The target was the angio-associated migratory cell-like protein from Fungi incertae sedis.

Target sequence: MPLAATGSVDGSIAIWDVSTLRLRHAVSHDDAVTKLQWHANTPLFTSVSADRTVRCWDGRTGAMRLQRSGHQDTILDLAVSRDGTRIVTASDDGTCLVFKGVEP

Starting minibinder: MKKIKFKAGRNLEKIETLVALLLLPDDVEGERIIFNPDPDSISEDGKIIDVAVILPKRKKIIYITIFIEDDGTVTVEEL

Predicted complex (target, then binder):
Amino acid sequence: MPLAATGSVDGSIAIWDVSTLRLRHAVSHDDAVTKLQWHANTPLFTSVSADRTVRCWDGRTGAMRLQRSGHQDTILDLAVSRDGTRIVTASDDGTCLVFKGVEP
Amino acid sequence: MKKIKFKAGRNLEKIETLVALLLLPDDVEGERIIFNPDPDSISEDGKIIDVAVILPKRKKIIYITIFIEDDGTVTVEEL
């Protein structure tokens, strides 16, 4: 899957075709994107943000597959299990949350 | 009994997310996990830290020790 994703301090996420260097999709958070991770062997990636949400995206279509909230401050990091079934986030609110992942 | 190893350096948020992902039980979904380091356990170089991992929904505390090596390798052992 020759896709890449880039997140920005303005909340924008660009999804690129690596082979052509063309922008395929533009999606967003409502504040700075702090971390982004592709789910292994899938076209899905998850992003976290200062907007305190976790969003999972389909890189082929730009569709949002999941949005979760619950953190009370900026989300600073995330980890996605190898099989994509579990997403863990760490926030400036001093806690981690664990979410069920998305079927590819 | 459980032991995991990964690269994270001193990035506490990454250590916490990976501990929660790799070491904690499969059934922690939906739980607000609290990492409570013991300040008296922190070695002088900050590379060895005892942490109580609090699972309030399950009313359980898991005790771990975090070892951080110079190359950024982190080892976590459940006590």

Every structure and outcome below was a computer prediction, not a laboratory measurement.

## Mutant 1

With Thr17Phe/Leu21Ile/Gly30Val, predicted binding weakened sharply. In the starting parent sequence, helix residues Thr17 and Leu21 had packed around target Val88, while loop residue Gly30 made a backbone hydrogen bond with target Val98. The mutant could not be placed reliably, so crowding by phenylalanine or valine was only a possible explanation.

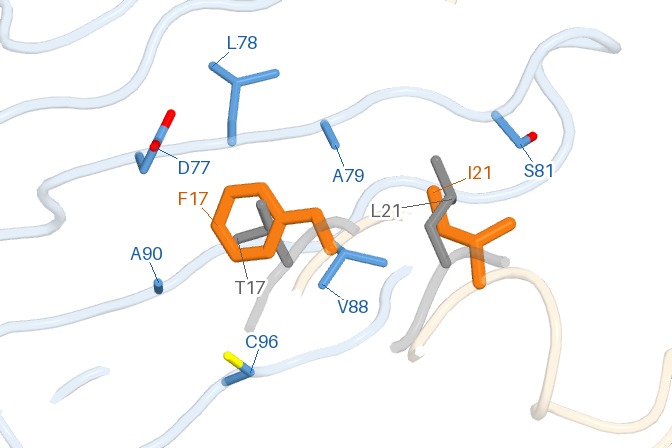
Thr17Phe and Leu21Ile near target Leu78, Ala79 and Val88, with old side chains gray, new ones orange and target residues blue. The close-ups each come from a single predicted structure, whose polar contacts are dashed; some don't hold up in repeat predictions, and the text doesn't count them.

## Mutant 2

The Thr17Arg/Arg32Ala mutant was predicted to bind far less tightly than the parent sequence. Arg32 had formed a salt bridge with target Asp93 and hydrogen bonds to target Thr95 and the Gly70 backbone, none of which an alanine side chain could make. Arginine was also bulky for the close packing at binder position 17. No dependable complex emerged.

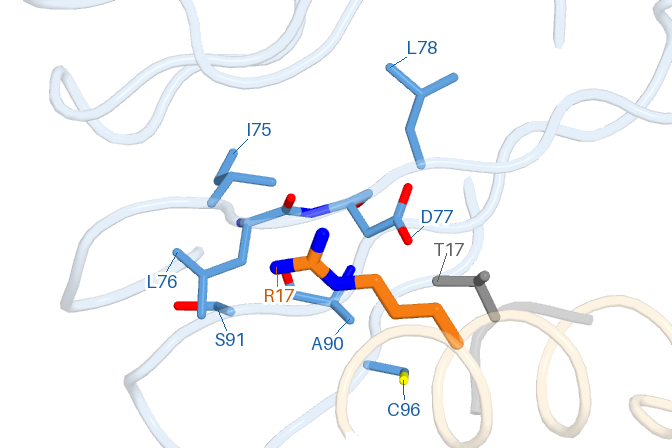
Thr17Arg, overlaid on the parent pose, near target Asp77, Leu78 and Ala90.

## Mutant 3

Against the parent sequence, Leu21Ile/Val28Arg/Glu31Ser was computed to be much worse. Leu21 had lain against target Ala79, Val80, Ser81, Arg86 and Val88, and isoleucine, which branches nearer the backbone, may have fitted poorly. Val28 had rested on target Val98, whereas Glu31 made little contact. The mutant's position was too uncertain to interpret.

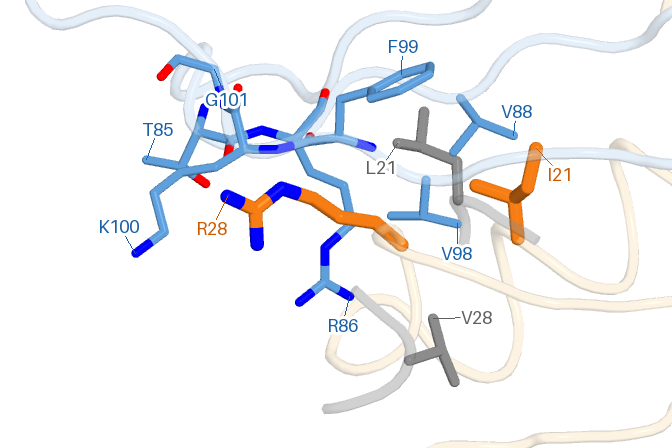
Leu21Ile and Val28Arg, overlaid on the parent pose, near target Arg86, Val88 and Val98.

## Mutant 4

Pro25Thr/Gly30Asp/Ile33Ser left the binder far less sticky in the prediction. All three original residues had made backbone hydrogen bonds to the target: Pro25 to Arg86, Gly30 to Val98 and Ile33 to Cys96. Such bonds depend on chain shape, which replacing proline, glycine and a strand-favoring isoleucine could have disturbed. No reliable binding arrangement was found.

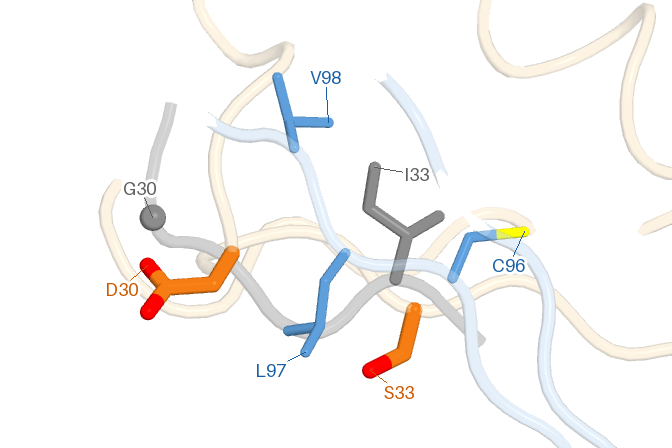
Ile33Ser and Gly30Asp, overlaid on the parent pose, beside target Cys96, Leu97 and Val98.

## Mutant 5

With Glu13Asp/Phe35Trp, modelled binding fell steeply. Glu13, in the helix, had packed against target Leu76 and Ala90, and Phe35, in the strand, against target Cys96. Both mutations kept the chemical class but changed the size. Size may therefore have mattered, although the model gave no trustworthy complex to inspect.

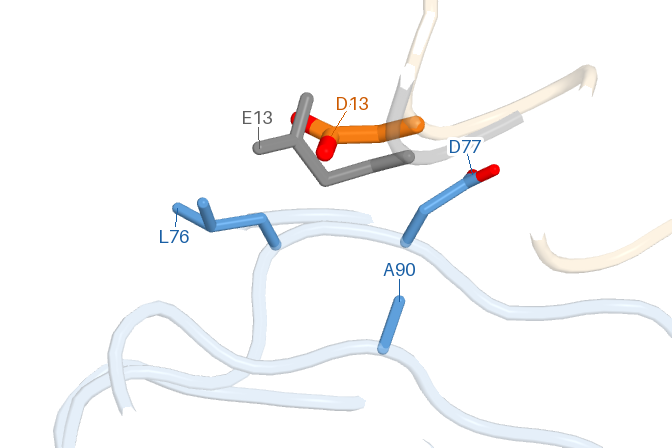
Glu13Asp near target Leu76, Asp77 and Ala90.

## Mutant 6

The Asp26Glu/Val28Leu mutant was predicted to bind far more tightly, and became the parent sequence. Asp26 had made only a backbone hydrogen bond with target Arg86; the longer Glu26 packed against that arginine and formed a salt bridge. Binder Leu21 gained a backbone hydrogen bond to Arg86 as Pro25 lost one. Leu28 only grazed target Val98, so the salt bridge seemed the likelier cause, though neither mutation was tested alone.

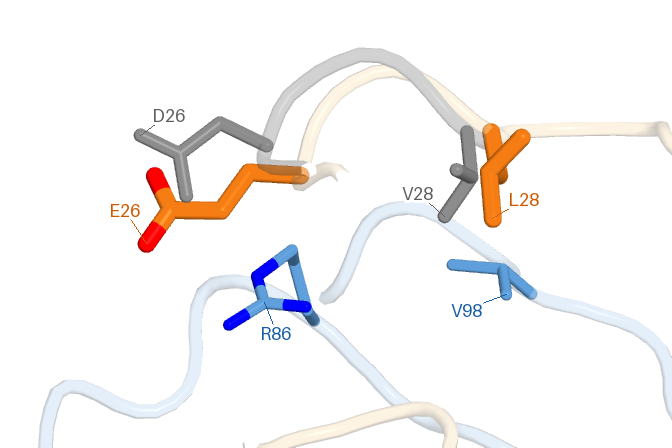
Asp26Glu and Val28Leu with target Arg86 and Val98.

## Mutant 7

Relative to the new parent sequence, Glu13Pro/Arg32Lys was computed to be worse. Lys32 packed on target Thr95 but lost arginine's salt bridge and hydrogen bonds, suggesting that positive charge could not substitute for the branched guanidinium group. Pro13 touched target Ala79 instead of Leu76 and Ala90. Binder Lys14 also lost the parent's salt bridge to target Asp77 and hydrogen bond to the Leu78 backbone.

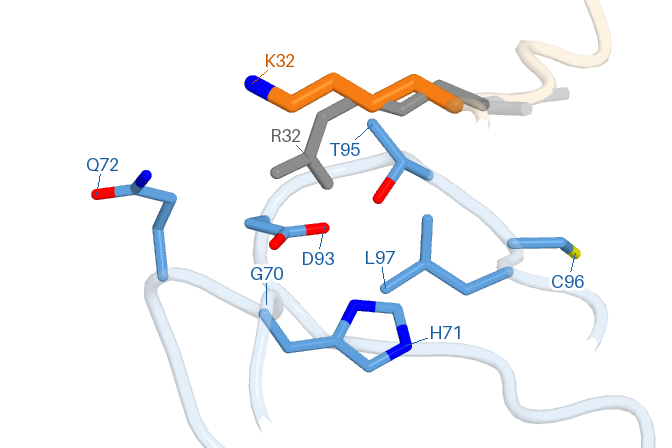
Arg32Lys among target Gly70, Asp93, Thr95 and Leu97.

## Mutant 8

Leu21Ile/Leu28Ile/Glu29Pro greatly reduced the binder's predicted grip. Leu28 had been peripheral, but Glu29 had packed against target Lys100, and proline may have constrained this binder loop. As in the earlier mutants carrying Leu21Ile, the binder had no convincing placement, although that mutation always had companions.

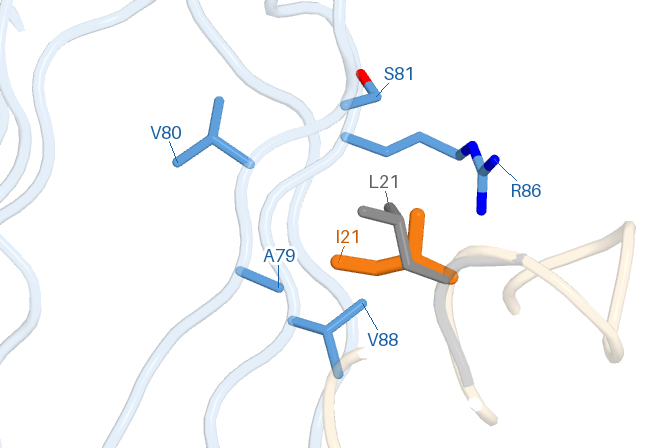
Leu21Ile, overlaid on the parent pose, among target Ala79, Val80, Ser81, Arg86 and Val88.

## Mutant 9

With Glu13Pro/Glu31Gln/Arg32Lys, predicted binding weakened. Pro13 retained contact with target Leu76, and Gln31 remained at the margin of the interface. Lys32 rested on target Leu97, again without arginine's polar contacts, and binder Lys14 again lost its bonds to target Asp77 and Leu78. Adding Glu31Gln thus did not rescue mutant 7.

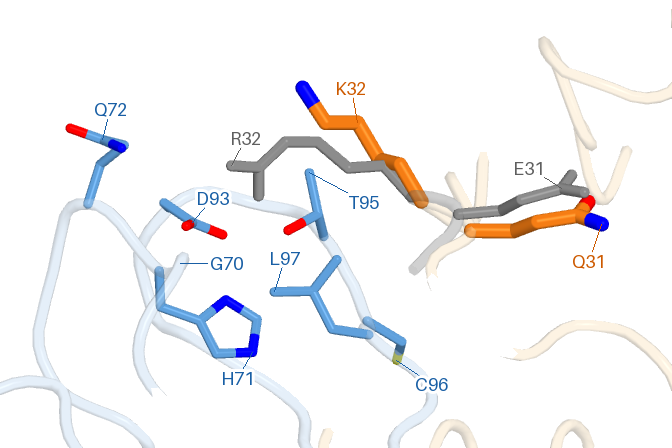
Arg32Lys and Glu31Gln near target Asp93, Thr95, Cys96 and Leu97.

## Mutant 10

The Glu29Gln/Arg32Lys/Ile34Leu mutant was expected to bind much less tightly than the parent sequence. It removed a negative charge beside target Lys100 as well as the arginine that bonded to target Asp93. Ile34 had only brushed target Gly94 and Thr95. With no credible complex, these effects could not be weighed.

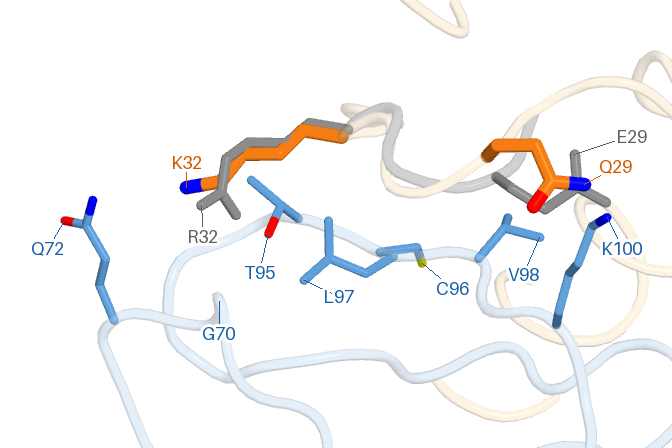
Arg32Lys and Glu29Gln near target Thr95, Leu97 and Lys100.

## Mutant 11

Compared with the parent sequence, Glu13Lys/Glu26Pro/Ile33Val was far worse in the model. Pro26 lost the salt bridge to target Arg86, and Val33 kept its backbone bond to target Cys96 but no longer packed against it. Binder Lys14 lost its bonds to target Asp77 and Leu78. New hydrogen bonds, including Lys13 to the backbone of target Ser91, apparently did not compensate.

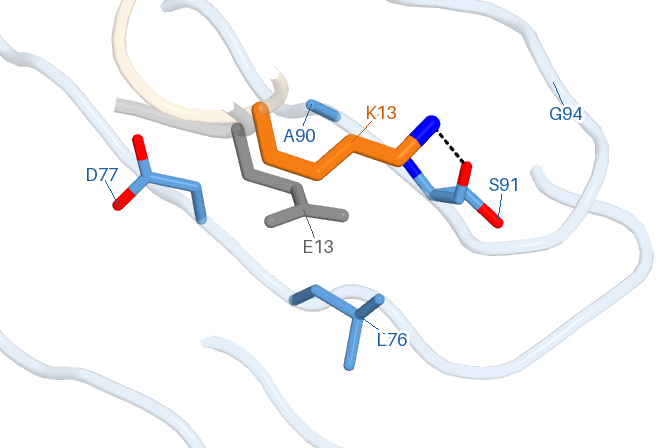
Glu13Lys near target Leu76, Ala90 and Ser91.

## Mutant 12

Leu21Met/Leu28Trp made the binder much less adhesive in the prediction. Methionine replaced a branched side chain that had fitted among target Ala79, Arg86 and Val88, while tryptophan added bulk beside target Val98. Both were hydrophobic, so shape may have been the difficulty, but the binder's placement was unresolved.

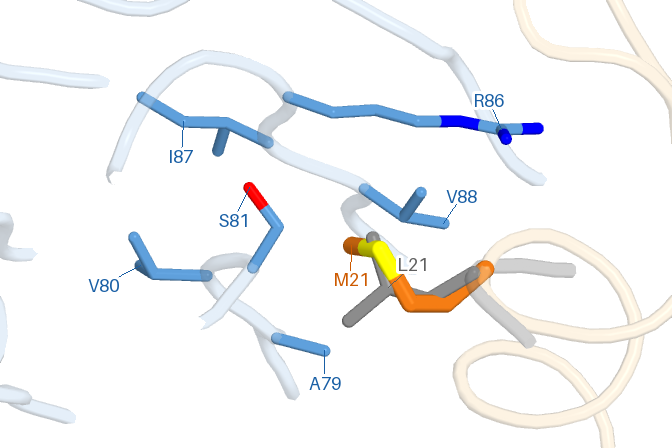
Leu21Met among target Ala79, Val80, Ser81, Arg86 and Val88.

## Mutant 13

With Ala20Ser/Leu21Phe, computed binding dropped sharply. Phe21 kept all of leucine's partners, but Ser20 touched target Cys96 instead of Val88. Along the helix, Lys14 lost its bonds to target Asp77 and Leu78, Thr17 exchanged target Leu78 for Ala79, and Glu13 approached the like-charged target Asp92. The larger ring or the polar serine may have displaced the helix.

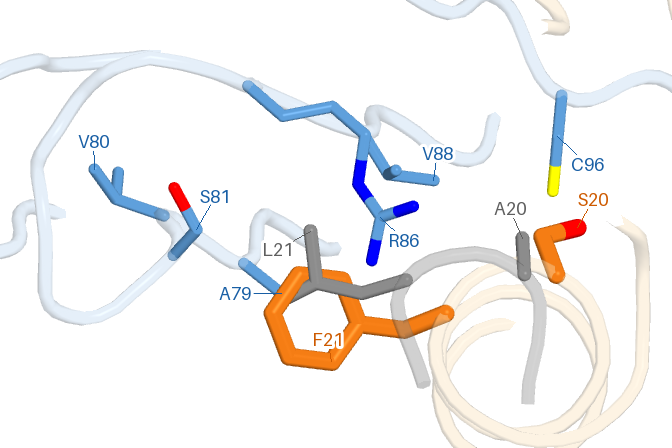
Leu21Phe and Ala20Ser near target Ala79, Arg86, Val88 and Cys96.

## Mutant 14

The Glu13Pro/Lys14Tyr/Glu31Gln mutant was predicted to bind more tightly, and became the parent sequence. Lys14 had bonded to target Asp77 but also lain near the like-charged target Lys35. Tyr14 gave up the salt bridge, removed that repulsion and packed against Asp77, which gained a hydrogen bond from binder Asn11. Pro13 rested on target Leu76, and Gln31 stayed peripheral. Mutant 9 had shared those two mutations, suggesting that Tyr14, the retained Arg32, or both made the difference.

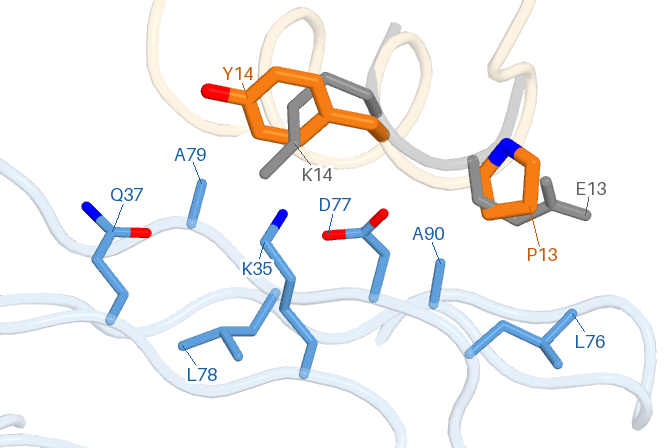
Lys14Tyr and Glu13Pro near target Lys35, Leu76 and Asp77.

## Mutant 15

Against this parent sequence, Tyr14Lys/Glu26Asp/Gln31Asp was computed to be much worse. Lys14 contacted target Asp77 without recovering its salt bridge, and binder Asn11 lost its hydrogen bond there. Asp26 kept the salt bridge to target Arg86 but not the packing, hinting that glutamate's length mattered as well as its charge. Asp31 made little contact.

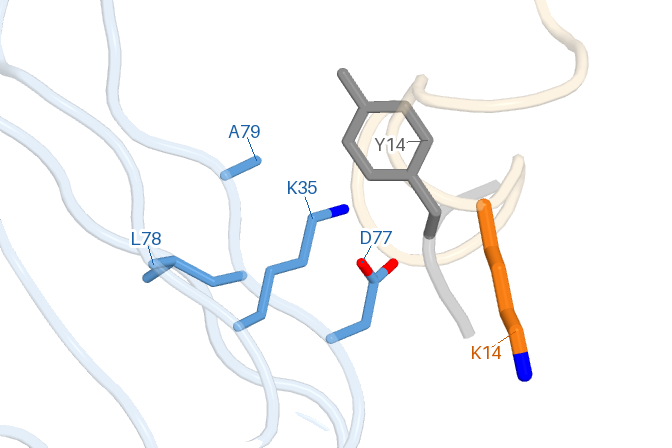
Tyr14Lys near target Lys35, Asp77 and Leu78.

## Mutant 16

Asn11Phe/Thr17Ala/Glu29Lys rendered the binder far less sticky in the model. Phe11 lacked the amide that could hydrogen bond to target Asp77, Ala17 offered less surface to target Leu78, Val88, Thr89 and Ala90, and Lys29 brought positive charge toward target Lys100. Any of these could have contributed, since no reliable complex was obtained.

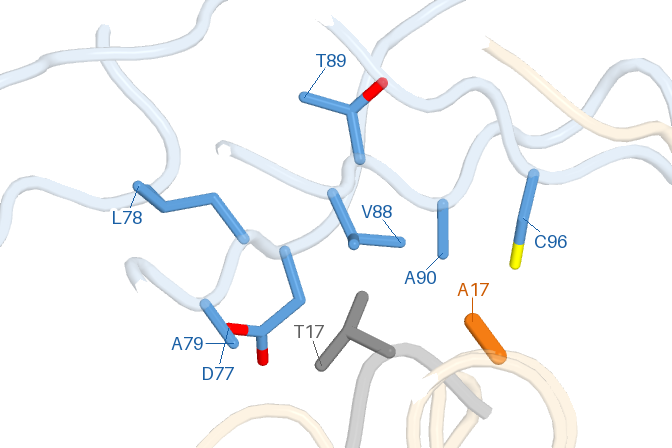
Thr17Ala, overlaid on the parent pose, near target Leu78, Val88, Thr89 and Ala90.

## What the predictions favored

The best design was mutant 14, which carried Glu13Pro/Lys14Tyr/Asp26Glu/Val28Leu/Glu31Gln. Its interface was modelled with confidence, and it was predicted to bind far better than the starting minibinder.

Final sequence: MKKIKFKAGRNLPYIETLVALLLLPEDLEGQRIIFNPDPDSISEDGKIIDVAVILPKRKKIIYITIFIEDDGTVTVEEL

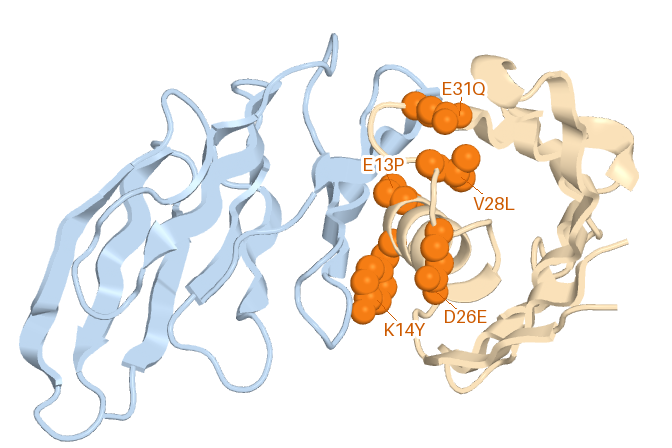
The final complex, with the target pale blue, the binder pale orange and the mutated side chains as orange spheres.

Because mutations always came in groups, the preferences at individual positions remained inferences. In the binder helix, the predictions favored compact Thr17 and Ala20 and hydrophobic Leu21 around target Val88. Near target Leu76 and Asp77, they favored uncharged Pro13 and Tyr14, with Asn11 supplying a hydrogen bond.

In the binder loop, they favored long charged side chains: Glu26 against target Arg86, Glu29 beside target Lys100, and Arg32 bonding to target Asp93, Thr95 and Gly70. Gly30 and Ile33 paired with the backbone of target Val98 and Cys96, while hydrophobic Ile33 and Phe35 covered Cys96. Binder positions 28 and 31 made little contact.

The predictions argued against resizing Thr17, replacing Leu21 even with another hydrophobic residue, shortening Glu26, exchanging Arg32 for lysine, adding a side chain at Gly30, or placing positive charge beside target Lys35 or Lys100.